The target is an ArsR family transcriptional regulator from Carnobacteriaceae.

Target sequence: MIDKETLENASLLFKALSDSTRLTIIYQLSLSEMNVNTIARTLHMEQSTVSHQLKILKSARLVKSRREGKTRIYSISDEHVQELISQVTSHVQEKRD

Starting binder sequence: SNDLKEVGVVTVKFNLPDGSTVNVKFTVYRDSDGVYISVASKSMSKEELKEGKKVLLKMKLSTRRRLHEAIAKAVEKGEKSFTMTLSKKDFLQ

Structure prediction before any mutation:
């Protein structure tokens, strides 16, 4: 049986992923780690929007950050999250069935 | 908002464990703190882009960091391309 805490944490994780903007950002990070400026440039988004969405993704433990010099680098939290994004992407790209 | 600049495109030829190859082009950005990369979608065919993204999505995160370091070195040397050979242990289970 799934315990209550696990169910609640899994629910929060999927709620954080259910937004198209956050999905776009985390997909980009699943290909390469980046700072806010590079994410914003790559996705043609405002830096404030990217920063706000990264806070939500980080609080859901989908992404993490580290300081590198004067900038903050964002990456996928762990290989479990990386595999989740890979599997979702593969599933939705299947044409048959 | 700072000094981030696009400095070029680097092509990486991945030699895969099954003996096949996949070429991926990366747009390279630089600021005062470091080098950053993004897949160069405008410079790749649909098929190349699809296969390249599959390779990247299935890489271990440690392998992806090695890739980033290799691209950063290539930019520093003025190299526009290089080959990276991957083994099964470079990929997620």
């Amino acid at each position: 049986m799934i315990d209550k805490e696990t169910l609640e944490n899994a629910s929060l994780l999927f709620k954080a992923l259910s937004d198209s903007t956050r999905l776009t950002i985390i997909y980009q990070l699943s290909l390469s780690e980046m700072n806010v400026n590079t994410i914003a440039r790559t996705l043609h988004m405002e830096q404030s929007t990217v920063s706000h969405q990264l806070k939500i993704l980080k609080s859901a433990r989908l992404v993490k950050s580290r300081r590198e010099g004067k900038t903050r680098i964002y990456s996928i939290s762990d290989e479990h999250v990386q595999e989740l994004i890979s599997q979702v992407t593969s599933h939705v790209q299947e044409k048959r069935d | 908002s700072n000094d981030l600049k696009e400095v070029g495109v680097v092509t990486v030829k991945f030699n895969l464990p099954d003996g096949s190859t996949v070429n991926v082009k990366f747009t390279v950005y630089r600021d005062s703190d470091g080098v950053y990369i993004s897949v160069a979608s405008k410079s790749m065919s649909k098929e190349e882009l699809k296969e390249g993204k599959k390779v990247l999505l299935k890489m271990k995160l440690s392998t992806r960091r090695r890739l980033h370091e290799a691209i950063a070195k290539a930019v520093e040397k003025g190299e526009k391309s290089f080959t990276m050979t991957l083994s099964k242990k470079d990929f997620l289970q």

Every structure and every verdict on binding here comes from prediction, and none from measurement.

In round 1, p.Lys58Thr leaves predicted binding unchanged, and the starting design remains the parent sequence, the one on which each new mutation is made. Lys58, in the binder's first helix, only grazes target Ser86 and Ser90, and the shorter threonine still brushes Ser86. There seems to be little here to lose.

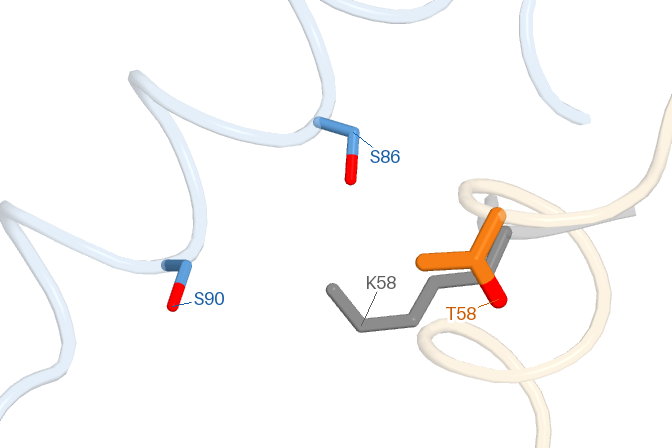
The site of p.Lys58Thr, with the old side chain in gray, the new one in orange, and target Ser86 and Ser90 in blue. Here and below, any dashes link polar atoms that lie close in one sampled model; the description keeps to bonds found in a majority of the models.

Round 2 tries p.Glu6Lys, which is predicted to destabilize the complex and is discarded. Glu6, on the binder's first strand, lightly touches target Arg41, and the lysine variant has no reliable pose. Reversing the charge may turn a loose attraction to the arginine into repulsion.

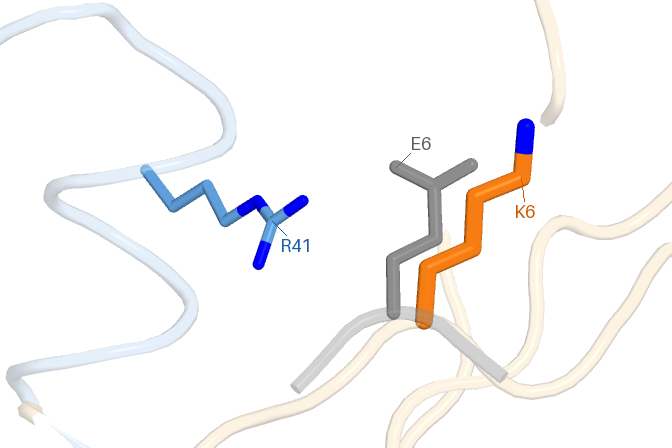
The binder mutation p.Glu6Lys beside target Arg41.

With p.Leu57Tyr + p.Lys60Arg, round 3 is about level by the score, so the parent sequence stays. Leu57, in the binder's first helix, rests against target Tyr27, Leu31 and Thr89. Tyrosine keeps only the Tyr27 packing, while its backbone hydrogen-bonds to Ser86 as well as Gln82. In the following loop, binder Arg60 forms a salt bridge with target Glu79, where lysine merely made contact. Binder Tyr29 meanwhile leaves target Thr38 and Arg41, so gains and losses may cancel.

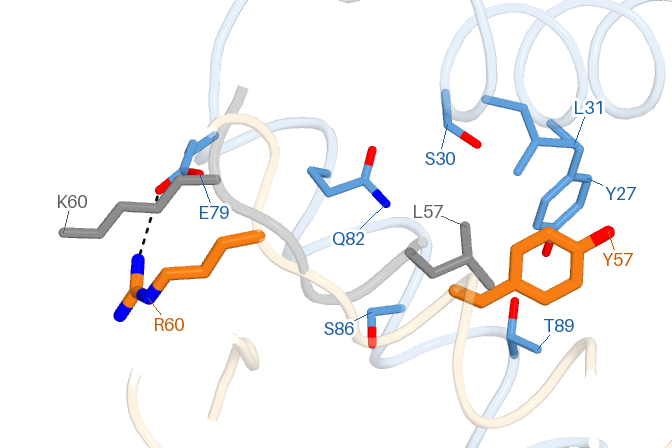
The pair p.Leu57Tyr + p.Lys60Arg among target Tyr27, Leu31, Glu79, Gln82, Ser86 and Thr89.

Round 4, p.Lys46Glu + p.Ser62Ala, makes no appreciable difference to predicted binding and is not kept. Binder position 46, in the first helix, has no lasting target contact with either charge. Position 62, in the second helix, only skims target Glu79 as serine or alanine.

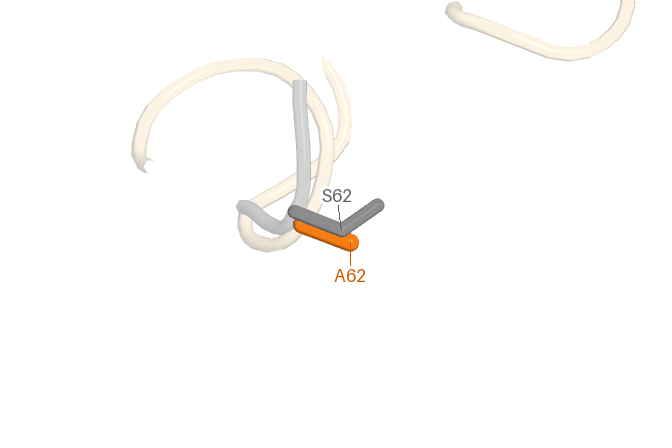
The site of p.Ser62Ala, with no target residue near enough to be drawn.

In round 5, p.Ile37Val + p.Ser38Pro reduces predicted binding and is dropped. On the binder's third strand, the Ile37 backbone hydrogen-bonds to target Ser32, and Ser38 to target Gln28. The variant cannot be placed with confidence. Proline lacks both a hydroxyl and a backbone NH and often distorts strands, making it a plausible cause, but the mutations are not tested separately.

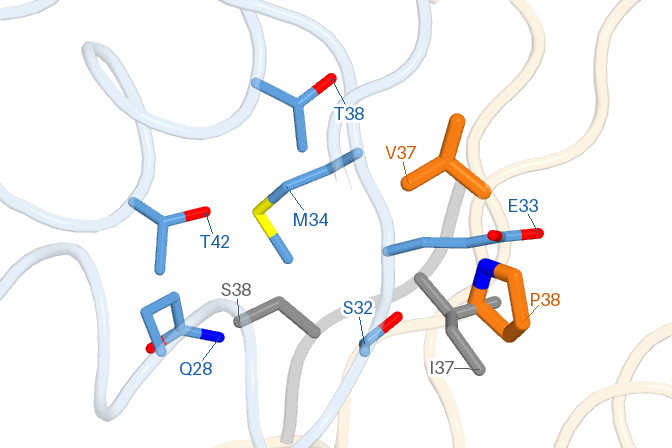
The pair p.Ile37Val + p.Ser38Pro with target Gln28, Ser32, Glu33, Met34, Thr38 and Thr42.

Round 6 introduces p.Tyr29Ser + p.Leu57Met, and the design is far less likely to bind, by the model. No dependable pose emerges, and the parent sequence stands. Serine removes the aromatic ring that the binder's second strand lays against target Thr38 and Arg41, while methionine replaces the leucine facing target Tyr27, Leu31 and Thr89 with a more flexible chain. Either could be responsible, although the Tyr29 contacts vanish in round 3 at no net cost.

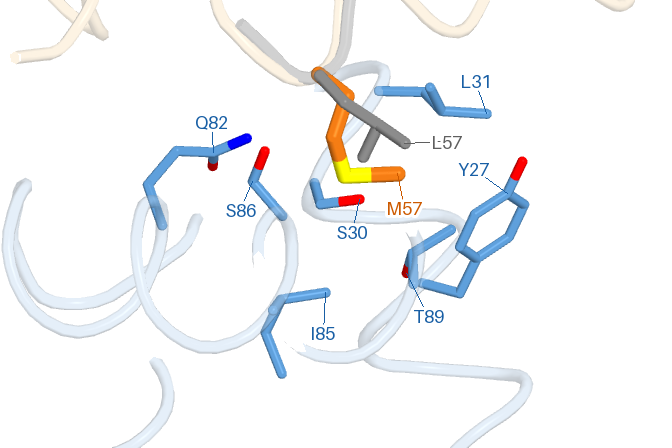
The mutation p.Leu57Met near target Tyr27, Leu31, Gln82 and Thr89.

In round 7, p.Ile37Met is superior by the score and enters the parent sequence. Methionine keeps the backbone hydrogen bond to target Ser32 and adds no contact of its own. Elsewhere, binder Leu4 gains packing against target Arg41, and binder Ser1 loses its backbone bond to target Asn37. These shifts do not clearly explain the gain.

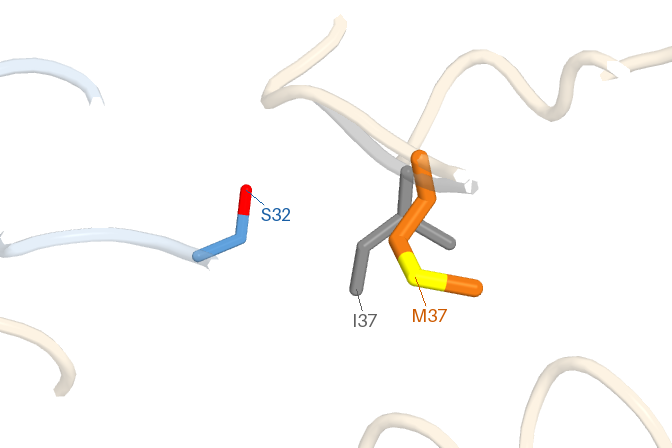
The mutation p.Ile37Met next to target Ser32.

Round 8 changes the same position with p.Met37Gln, and the modelled interface improves greatly, giving a new parent sequence. Where methionine offered only a backbone bond, glutamine lies against target Met34, Asn35, Thr38 and Ile73, and hydrogen-bonds to Thr38 and to both the side chain and backbone of Asn35. Its amide can donate and accept hydrogen bonds, which probably suits this partly polar patch. Nearby, binder Asp31 switches its hydrogen bond from target Asn35 to Thr71, and binder Val35 gains contact with target Glu68.

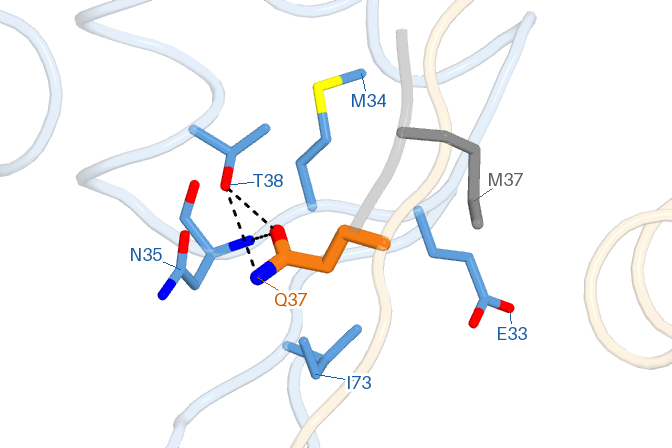
The mutation p.Met37Gln with target Glu33, Met34, Asn35, Thr38 and Ile73.

Round 9, p.Gln37Trp + p.Arg65His, sharply reduces predicted binding and is rejected. The glutamine's hydrogen bonds disappear, and the bulky tryptophan only brushes target Ser32, Glu33 and Met34. In the binder's second helix, histidine loses the salt bridge that Arg65 makes with target Glu33. Round 8 suggests that losing glutamine matters, though the cost cannot be divided between the mutations.

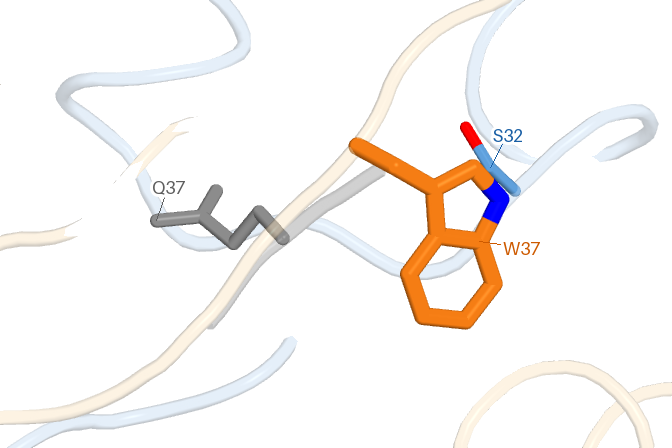
The mutation p.Gln37Trp near target Ser32, with the old binder superimposed on the new pose.

In round 10, p.Asp3His leaves predicted binding about where it was and is not adopted. Asp3, in the binder's opening loop, scarcely reaches target Asn37, and histidine finds no steady partner. The salt bridge from binder Arg65 to target Glu33 also goes, perhaps offset by the accompanying separation from the like charge of target Arg66.

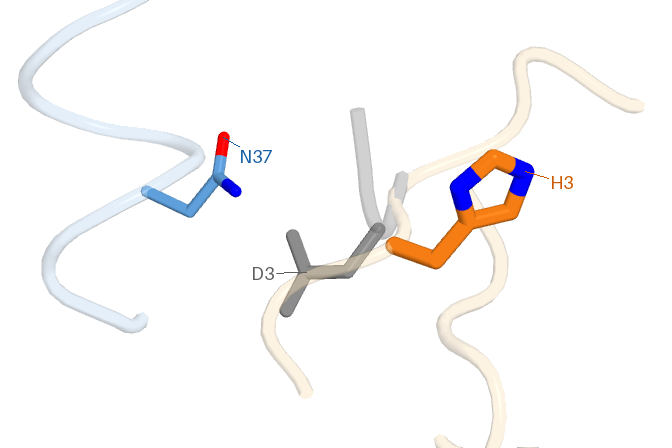
The mutation p.Asp3His beside target Asn37.

With p.Asp31Val + p.Arg65His in round 11, the modelled interface deteriorates, and neither mutation is kept. On the binder's second strand, valine touches target Thr71 but cannot reproduce the aspartate's hydrogen bond, and binder Asp33 loses its bond to that threonine too. Binder His65 again gives up the salt bridge to target Glu33. The loss of polar pairing at either site could account for the result.

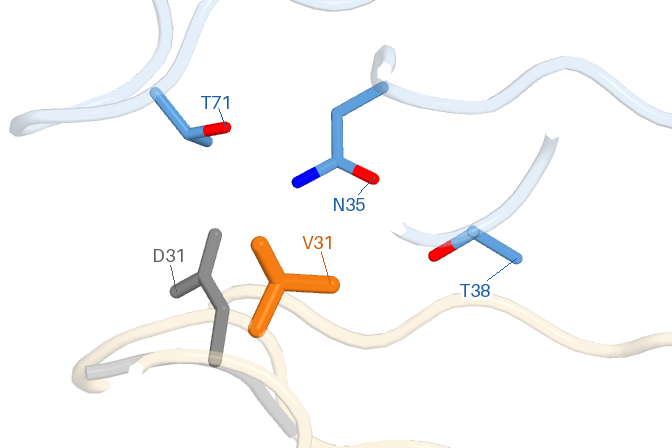
The mutation p.Asp31Val with target Asn35, Thr38 and Thr71.

Round 12 tests p.Val35Leu, which is inferior by the score and is set aside. From the binder's third strand, both side chains meet target Glu68, Thr71 and Ile73. Binder Gln37 loses contact with target Met34, while binder Asn2 gains a hydrogen bond to target Gln47. The contacts give no clear explanation, but the smaller, beta-branched valine may fit the strand better.

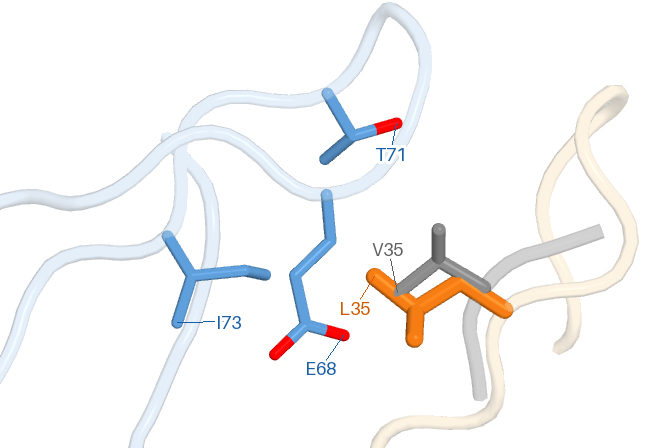
The mutation p.Val35Leu against target Glu68, Thr71 and Ile73.

In round 13, p.Asp33Asn + p.Arg64Lys is predicted to stabilize the complex, and both join the parent sequence. Asn33, in a binder loop, preserves the packing against target Lys70 and the hydrogen bond to Thr71 without a charge. Lys64, in the binder's second helix, still bonds to the backbone of target Ser30 and leans on Leu31, but gives up arginine's packing against Ser30 and its bond to Gln82. Binder Leu61 and Arg65 gain packing against target Ile76 and Glu33, respectively. The helix may therefore sit better, though neither mutation can be credited alone.

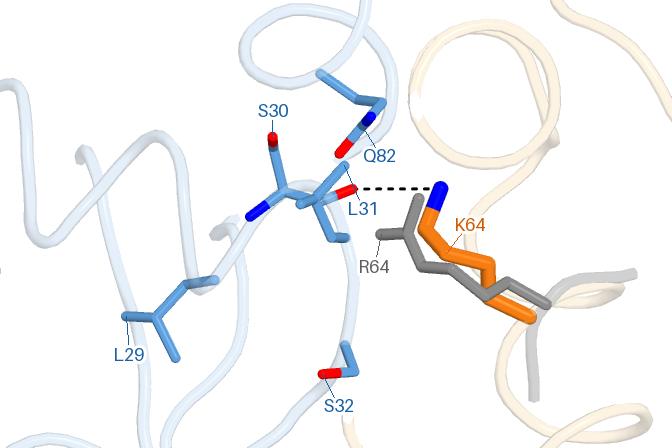
The mutation p.Arg64Lys with target Leu29, Ser30, Leu31, Ser32 and Gln82.

Round 14, p.His68Asn, is roughly neutral by the score, and the parent sequence is retained. In the binder's second helix, histidine rests on target Ser32, whereas asparagine only grazes Glu33. New contacts from binder Gln37 to target Met34 and from binder Leu92 to target Glu79 may compensate.

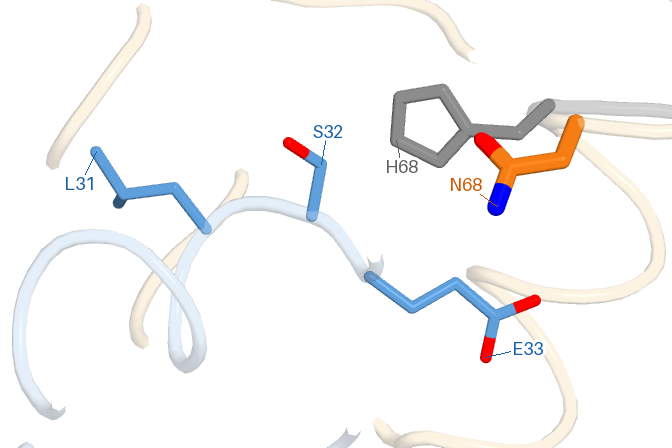
The mutation p.His68Asn near target Leu31, Ser32 and Glu33.

After p.Leu4Ile in round 15, predicted binding is essentially unchanged, and leucine stays. Both isomers lie against target Asn37, Thr38 and Arg41, with a backbone hydrogen bond to Arg41. This binder loop position appears indifferent to where the side chain branches.

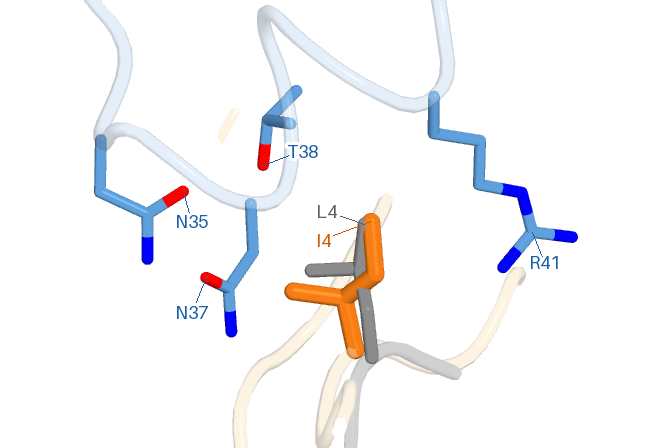
The mutation p.Leu4Ile with target Asn35, Asn37, Thr38 and Arg41.

Round 16 brings p.Lys42Tyr + p.Leu61Ala, a variant that is less likely to bind, by the model, and is discarded. Binder loop residue Lys42 has only glancing contact with target Thr42 and His44, and tyrosine has none that lasts. Leu61, in the binder's second helix, nestles against target Ile76, Asp78, Glu79 and Gln82, with a backbone bond to Glu79. Alanine loses all of this, making it the likelier cause, although it is not tested alone.

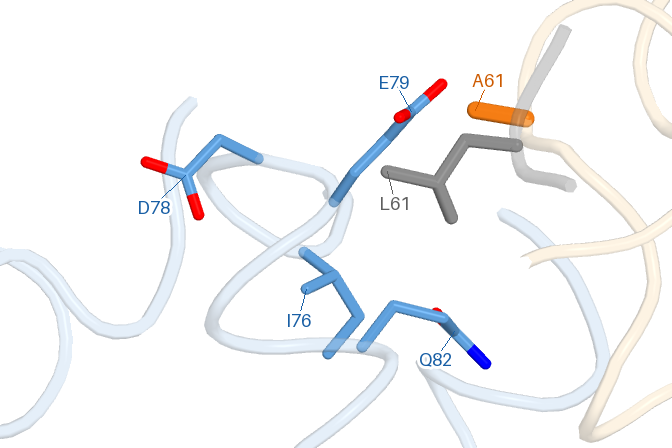
The mutation p.Leu61Ala facing target Ile76, Asp78, Glu79 and Gln82.

The best design overall is that of round 13, which differs from the start by p.Asp33Asn + p.Ile37Gln + p.Arg64Lys. Its predicted binding is greatly improved, and its interface is modelled with confidence.

Final binder sequence: SNDLKEVGVVTVKFNLPDGSTVNVKFTVYRDSNGVYQSVASKSMSKEELKEGKKVLLKMKLSTKRRLHEAIAKAVEKGEKSFTMTLSKKDFLQ

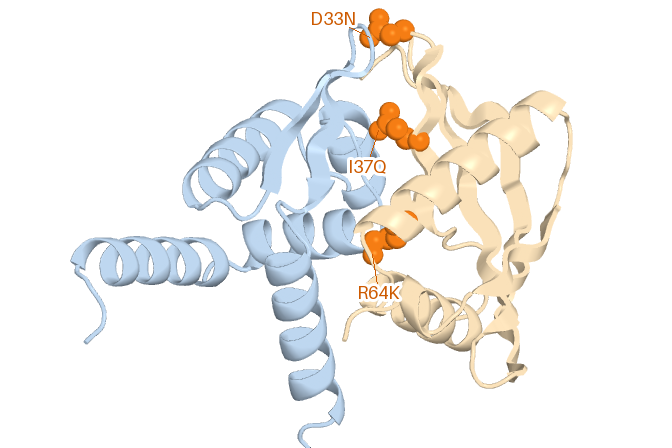
The whole final complex, with the target in pale blue, the binder in pale orange, and side chains that differ from the start as orange spheres.

Against this target, the predictions most clearly favor glutamine at binder position 37, where an amide can hydrogen-bond to target Asn35 and Thr38 while packing against Ile73. Beside it, they prefer valine to leucine at binder position 35, and the favored designs have hydrogen-bonding side chains at 31 and 33 facing target Thr71.

Along the binder's helices, the best model places Leu57 against target Tyr27 and Thr89, Leu61 against target Ile76, Asp78, Glu79 and Gln82, Lys64 at target Ser30 and Leu31, and Arg65 opposite target Glu33. These preferences are less certain because they rest on paired mutations. Binder position 4 accepts leucine or isoleucine, and positions 3, 46, 58, 62 and 68 tolerate the substitutions tried.

The predictions disfavor lysine at binder position 6, near target Arg41. With the same caution about paired mutations, they also argue against proline in the binder's third strand, tryptophan at 37, valine at 31, histidine at 65, and small replacements for Tyr29 or Leu61.